# Substitutions in a minibinder against a Chloroflexota LUD domain protein

The starting design was a 63-residue minibinder that set its second and fourth helices against a LUD domain-containing protein from Chloroflexota. All structures and binding outcomes described here were predicted computationally, and none was measured in an experiment.

Target sequence: MTPDLERLLGGEAASDATSDPPEDGRWDAPWDALGDVPARLHAAVAPRRLVIGWATVELDRAEVEVGAALAAGLGPDLPIRDDAPDDELLGARCRLLRSARGEVLLLEPSTEGRLAAALARHDEGPLVRFLFGGSDGPERARQAGLVPSASGDGPFGSERLVLGGPRWGPFLLLVAE

Starting binder sequence: MKEKWIKWLEQFDLTELAVRKDFYKSNPEEAVLADVDLGASSYTGSLQEYYEAVLEVIERKLR

The two are predicted to dock like this:
């Protein structure tokens, strides 16, 4: 487990798209393929909550690694694991980890879909972002020139994928909540 | 030879190829030996040829 995951989980990426620790290109490199789309989406939707999705080939191993980052600095308290519904649009089974530091959704391929393609193209890591933009989030995204997909069921309820990027992601999901 | 590895690896889907890519990065010799044990036992190329074949099959399937 690395300090870079701890910084990602600190919430700065969720609340401030313009400031960041600049040095860690490992987790940011796949997102270069989307250009300014993440920033445009965030500005358009103004999400009240953002959850990082961690792509993995094996949930149990990722839970240990990400769980250690979520527990860092909290003494003996372990992260709370919650079952989460599958993500239909990404083809993934999901597991939510939570602690006082934040939350991360783990995603493992359940079908040969978008998440499997992402893991084949990229290393495991934070390849998914869930933006909670409310019921009018898709319309706001469209007004900014972005193209939400048809609705699908996901770990946080109804969601839409922002289209236009490579089929192997990374992925931006608009959650109706 | 890379071509023999490619022919062997084509049977696997993207998830199984992602597993092999990840395993190779952690332990190249054991990753190759695992596929030899599954039935590719006649292959004697370099470790790098195996990895290049994994990546090549991934690219073909992402096309």

Binder residues Leu14, Ala18, Ile58 and Leu62 gathered around an alanine-rich target helix that includes Ala116 to Arg121. Charged binder side chains bordered this patch, facing the target's Arg61, Glu112, Arg121, Asp123 and Glu124. Each design below made one substitution in the binder and was compared with the baseline, meaning the best design up to that point.

## 1. Leu62Met

Leu62Met was predicted to be a large setback. Leu62, near the end of binder helix 4, had rested against target Ala117, Arg121 and Trp168, whereas the methionine variant could not be placed reliably. Methionine is also hydrophobic, so leucine's branched shape may have mattered.

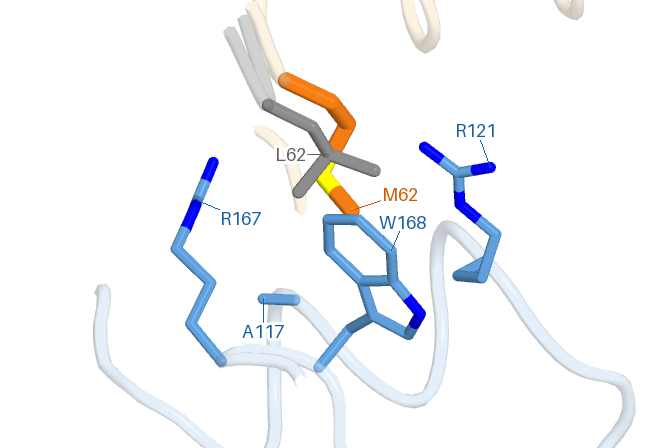
Leu62Met, with the old side chain in gray, the new one in orange, and target Ala117, Arg121, Arg167 and Trp168 in blue. These views use one predicted model apiece and draw its polar contacts as dashes; the text counts only contacts that most of the models share.

## 2. Lys25Ala

With Lys25Ala in place, the modelled binder fell far short of the baseline. Lys25 in binder helix 2 had formed a salt bridge with target Asp123. Alanine has neither the charge nor the reach for this, which may explain why no dependable binding mode emerged.

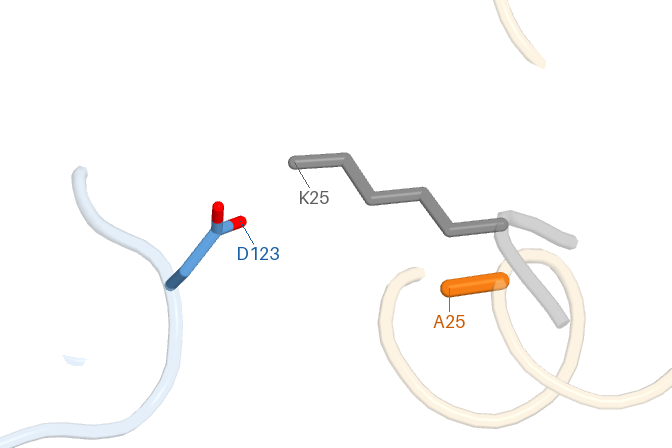
Lys25Ala beside target Asp123.

## 3. Glu59Tyr

Predicted affinity was greatly diminished by Glu59Tyr. The glutamate, in binder helix 4, had paired with target Arg121. With a bulky, neutral ring in its place, the binder's position became uncertain, and the effect of removing glutamate could not be separated from that of adding tyrosine.

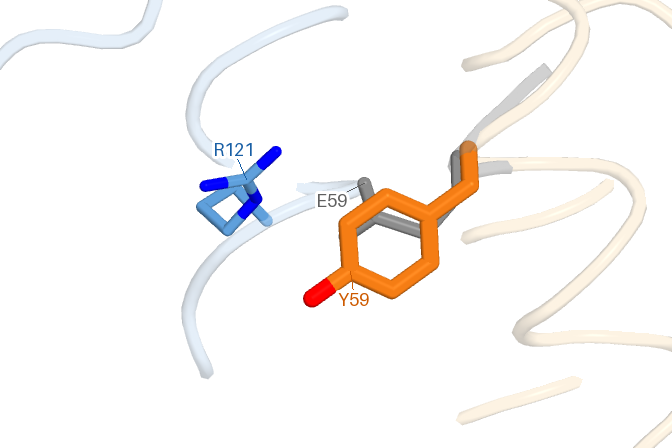
Glu59Tyr, overlaid on the baseline pose, near target Arg121.

## 4. Leu62Asn

The binder carrying Leu62Asn was computed to underperform the baseline by a wide margin, and it had no well-defined placement. Asparagine is close to leucine in size but polar, and probably suited the nonpolar surfaces of target Ala117 and Trp168 poorly.

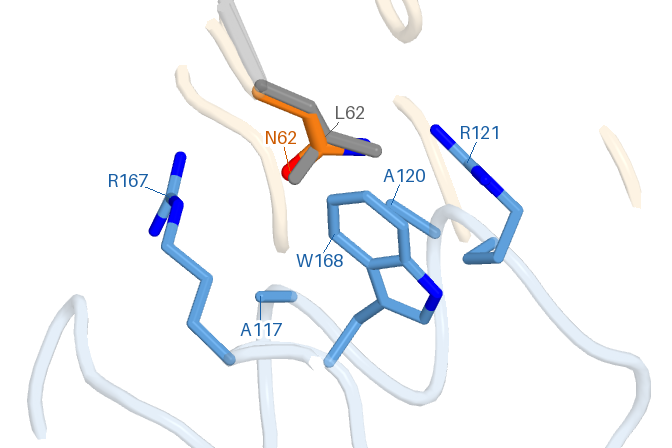
Leu62Asn, overlaid on the baseline pose, with target Ala117, Ala120, Arg121, Arg167 and Trp168.

## 5. Lys25Gln

The predicted effect of Lys25Gln on binding was unfavorable, though less severe than that of alanine. Glutamine keeps some of lysine's length and polarity but cannot form a salt bridge with target Asp123. The complex was again uncertain, and both results suggested a role for the positive charge.

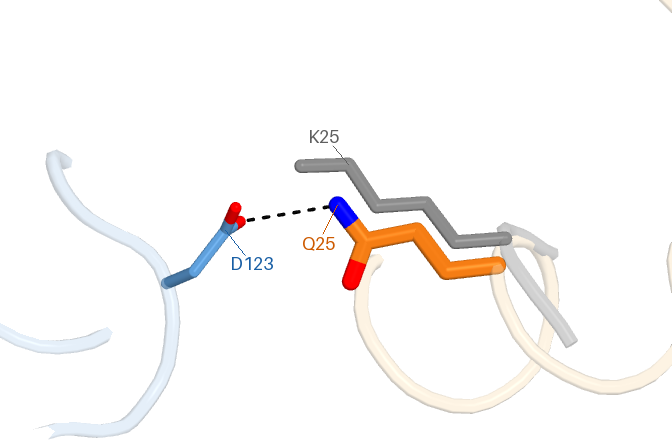
Lys25Gln beside target Asp123.

## 6. Asp13Arg

The Asp13Arg variant was predicted to engage the target far less strongly than the baseline did. Asp13, in the binder loop before helix 2, had lain against the similarly charged target Glu112. Reversing the charge might have created an attraction, yet no reliable complex resulted, possibly because arginine was too large for the site.

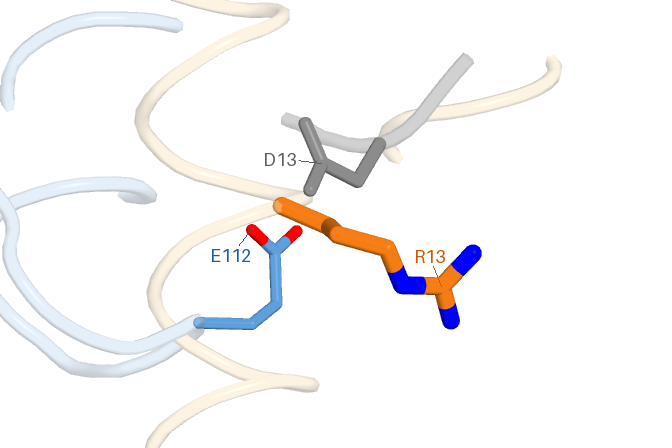
Asp13Arg, superimposed on the baseline pose, near target Glu112.

## 7. Glu59Gln

Glu59Gln was a major setback in the prediction. Glutamine preserves the shape of glutamate while dropping the charge that had paired with target Arg121. Without a trustworthy structure for the variant, the contacts could not establish whether that lost pairing was the cause.

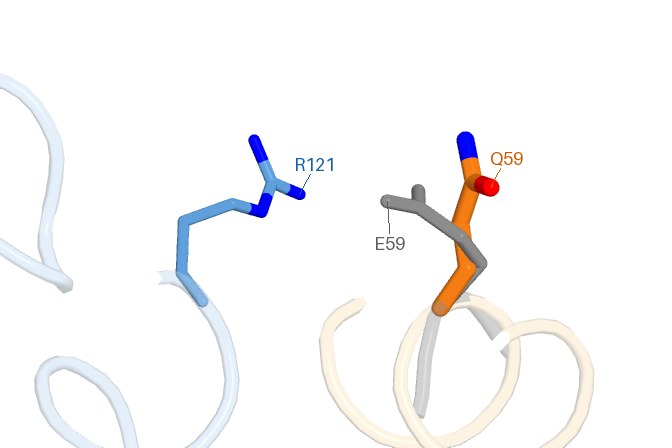
Glu59Gln, superimposed on the baseline pose, near target Arg121.

## 8. Leu62Ala

With Leu62Ala, the binder was expected to bind much more weakly than the baseline. Its placement was unresolved, but a methyl group presumably could not fill the space leucine had occupied among target Ala117, Arg121 and Trp168.

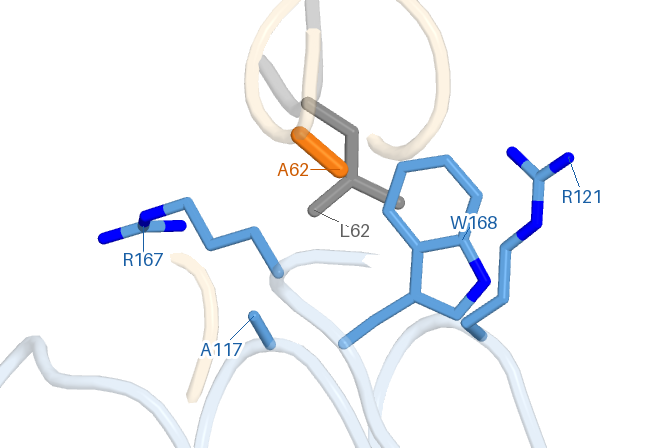
Leu62Ala with target Ala117, Arg121, Arg167 and Trp168.

## 9. Leu14Arg

Computed affinity dropped sharply with Leu14Arg. Leu14, at the start of binder helix 2, had covered target Glu112, Ala116, Ala117 and Ala120 and made a backbone hydrogen bond to that glutamate. The variant gave no convincing complex, plausibly because a long, charged side chain is costly to bury against alanines.

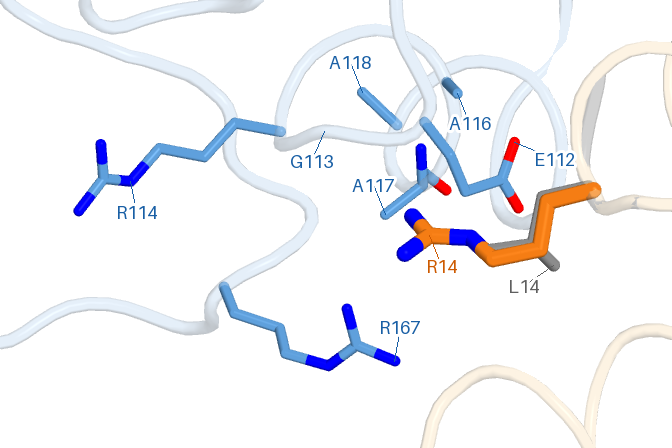
Leu14Arg, overlaid on the baseline pose, with target residues including Glu112, Arg114, Ala116, Ala117 and Arg167.

## 10. Ala18Leu

The binder carrying Ala18Leu fell far below the baseline in predicted binding. Ala18, in binder helix 2, had fitted against target Leu119 and Ala120. The leucine variant could not be positioned with confidence, suggesting too little room between the helices. The starting design remained the baseline.

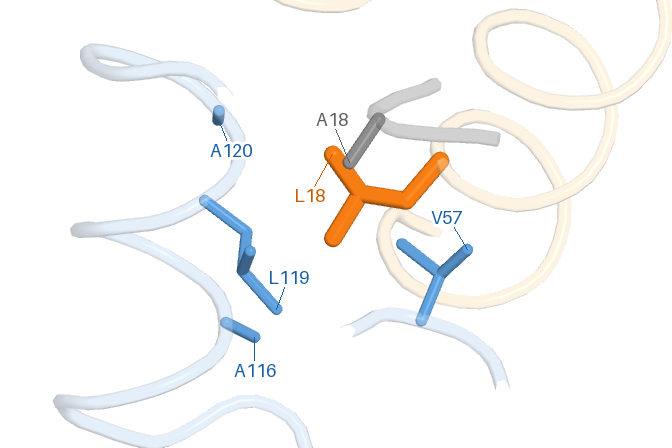
Ala18Leu with target Val57, Ala116, Leu119 and Ala120.

## 11. Asp13Asn

Asp13Asn had a favorable effect on predicted binding. Asparagine stayed against target Glu112 and formed a hydrogen bond where negative charges had faced each other. It probably helped by relieving repulsion while, unlike arginine, keeping the original size. The substitution was carried forward.

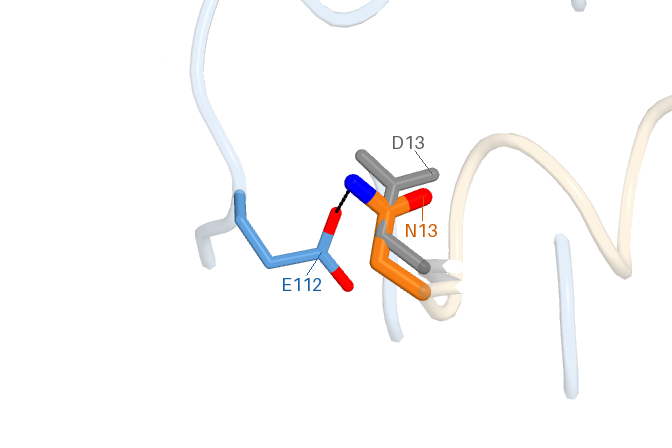
Asp13Asn beside target Glu112.

## 12. Asp22Ala

The Asp22Ala variant was modelled as engaging the target more strongly than the baseline did. Asp22, in binder helix 2, had touched target Val57 and formed a salt bridge with target Arg61, but also lay near the target's Glu124. Alanine only grazed Val57 and Glu124. Removing repulsion, or the cost of partly burying a carboxylate, may have outweighed the lost bridge. Asp22Ala joined Asp13Asn in the baseline.

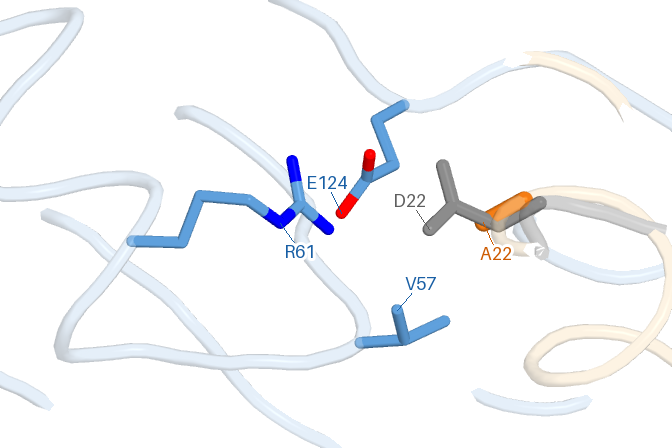
Asp22Ala with target Val57, Arg61 and Glu124.

## 13. Leu62Asn

Leu62Asn, repeated on the new baseline, was again a large predicted setback. Leucine's packing with target Ala117, Arg121 and Trp168 gave way to an ill-defined complex, so the gains elsewhere apparently could not compensate for a polar residue here.

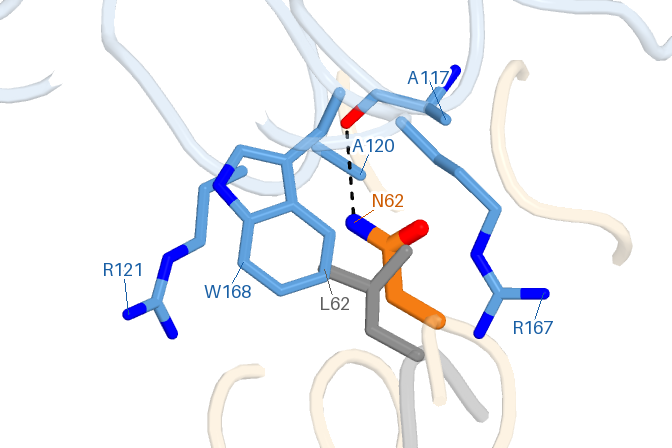
Leu62Asn with target Ala117, Ala120, Arg121, Arg167 and Trp168.

## 14. Ser26Arg

With Ser26Arg in place, the binder was predicted to outbind the baseline. Ser26, in binder helix 2, had made no consistent target contact. Arginine reached target Arg61 and lay against it despite their shared charge, while binder Ala18 regained contact with target Ala120. Arginines can stack through their flat guanidinium groups, and the added packing may have outweighed the repulsion. Ser26Arg was kept.

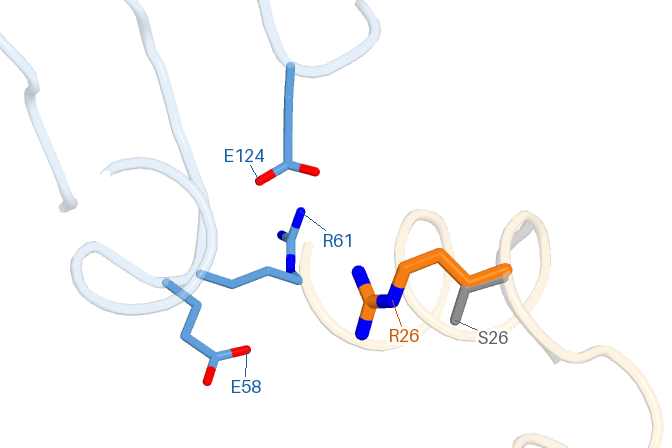
Ser26Arg with target Glu58, Arg61 and Glu124.

## 15. Ser42Pro

Predicted affinity was essentially unchanged by Ser42Pro. Neither residue at this binder loop position made lasting contact with the target, and any stiffening by proline brought no evident benefit. The substitution was not kept.

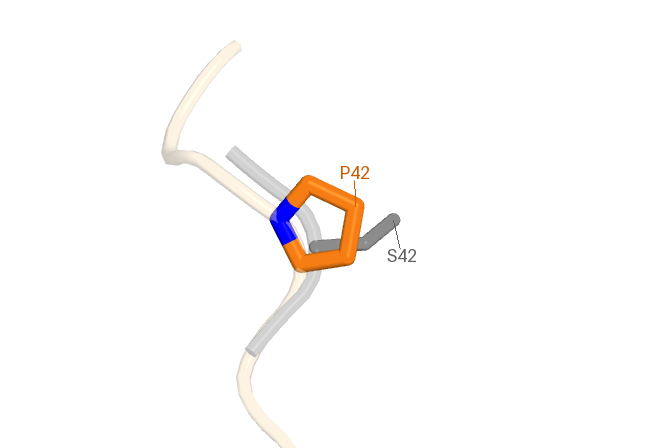
Ser42Pro, with no target residue near enough to be drawn.

## 16. Glu59Arg

The binder carrying Glu59Arg roughly matched the baseline in computed binding. The salt bridge to target Arg121 disappeared, and arginine made no stable contact in its place. The bridge thus seemed dispensable, at least on this baseline, and the contacts did not explain why tyrosine and glutamine had fared so poorly in the starting design. Glu59 was retained.

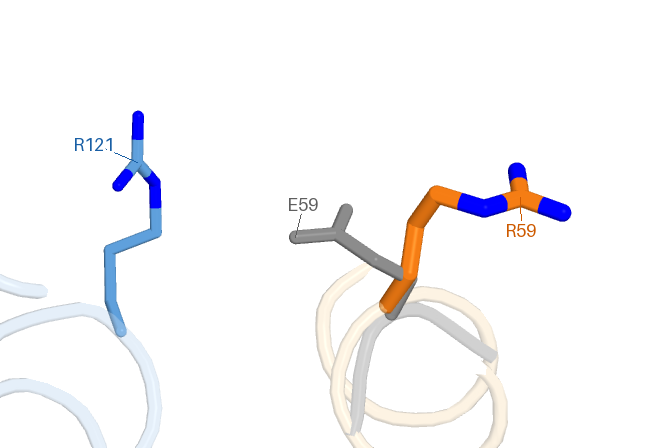
Glu59Arg near target Arg121.

## 17. Ala18Phe

The modelled effect of Ala18Phe was strongly unfavorable. Alanine had sat snugly against target Leu119 and Ala120, whereas phenylalanine left the binder without a clear placement. As with leucine, crowding was the likely cause.

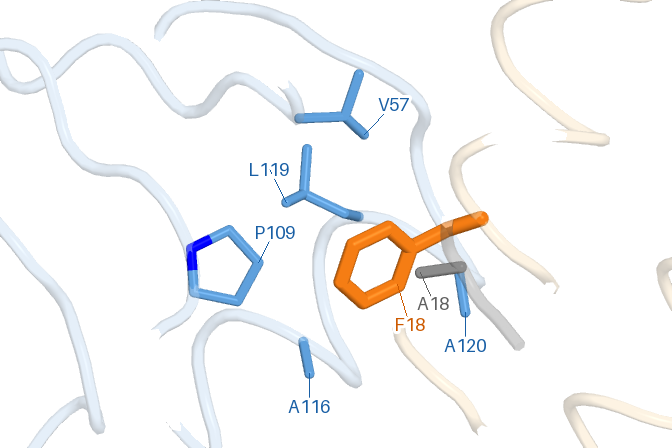
Ala18Phe with target Val57, Pro109, Ala116, Leu119 and Ala120.

## 18. Lys61Phe

The Lys61Phe variant was expected to engage the target far less strongly than the baseline did. Lys61, in binder helix 4, had made a backbone hydrogen bond to target Arg167, and the variant yielded no reliable arrangement. Such a bond need not depend on the side chain, so the contacts left this loss unexplained.

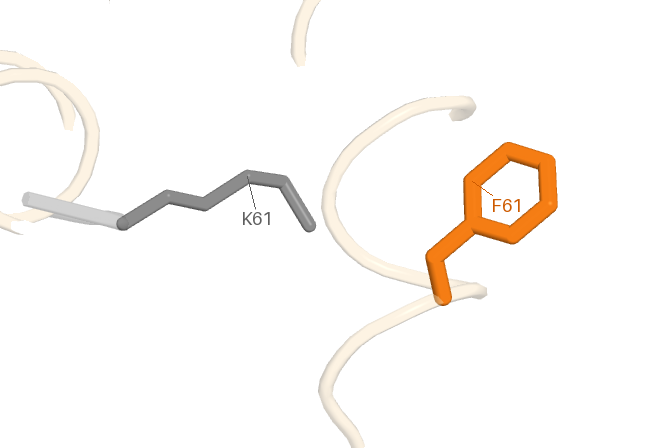
Lys61Phe, overlaid on the baseline pose, with no target residue near enough to be drawn.

## 19. Leu14Ser

Leu14Ser was predicted to be a setback. Serine kept the backbone hydrogen bond to target Glu112, added another hydrogen bond to it, and still touched target Ala116. However, packing against target Glu112, Ala117 and Ala120 was lost, as was the hydrogen bond from binder Asn13. The new polar contact apparently could not replace leucine's hydrophobic coverage, and Leu14 was retained.

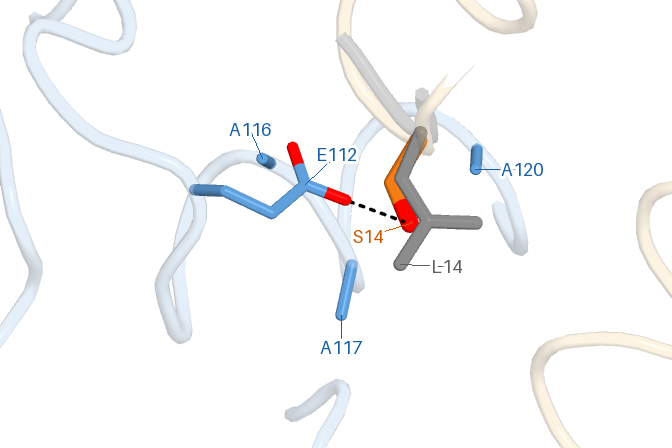
Leu14Ser with target Glu112, Ala116, Ala117 and Ala120.

## The final design and what the target wants

The best design combined Asp13Asn, Asp22Ala and Ser26Arg. It was predicted to bind far better than the starting design, and its interface was modelled with confidence.

Final binder sequence: MKEKWIKWLEQFNLTELAVRKAFYKRNPEEAVLADVDLGASSYTGSLQEYYEAVLEVIERKLR

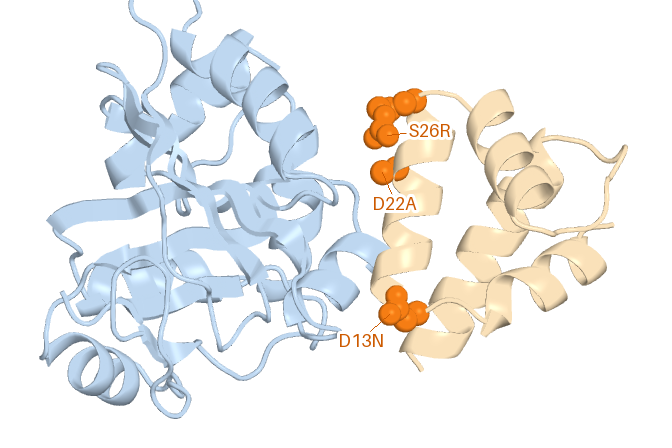
The final complex, with the target in pale blue, the binder in pale orange, and side chains that differ from the start as orange spheres.

The predictions favored a closely fitted hydrophobic core over the target's alanine-rich helix, with leucine at binder positions 14 and 62 and a small alanine at 18. Binder Thr15, Val19 and Ile58 added packing, and binder Lys21 hydrogen-bonded to the target backbone at Leu119, Ala120 and His122, although these binder positions were never varied.

Around that core, the predictions favored a compact, neutral hydrogen-bond donor at binder position 13 facing target Glu112, alanine over aspartate at 22 near target Glu124, lysine at 25 for target Asp123, and arginine at 26 against target Arg61. Binder position 59 accepted glutamate or arginine, and 61 preferred lysine to phenylalanine.

The predictions disfavored bulk at binder position 18, polar or charged residues at 14, every tested replacement of Leu62, loss of the charge at 25, and acidic side chains beside the target's glutamates. Charge alone was an incomplete guide, since arginine fared poorly opposite target Glu112 and well beside target Arg61.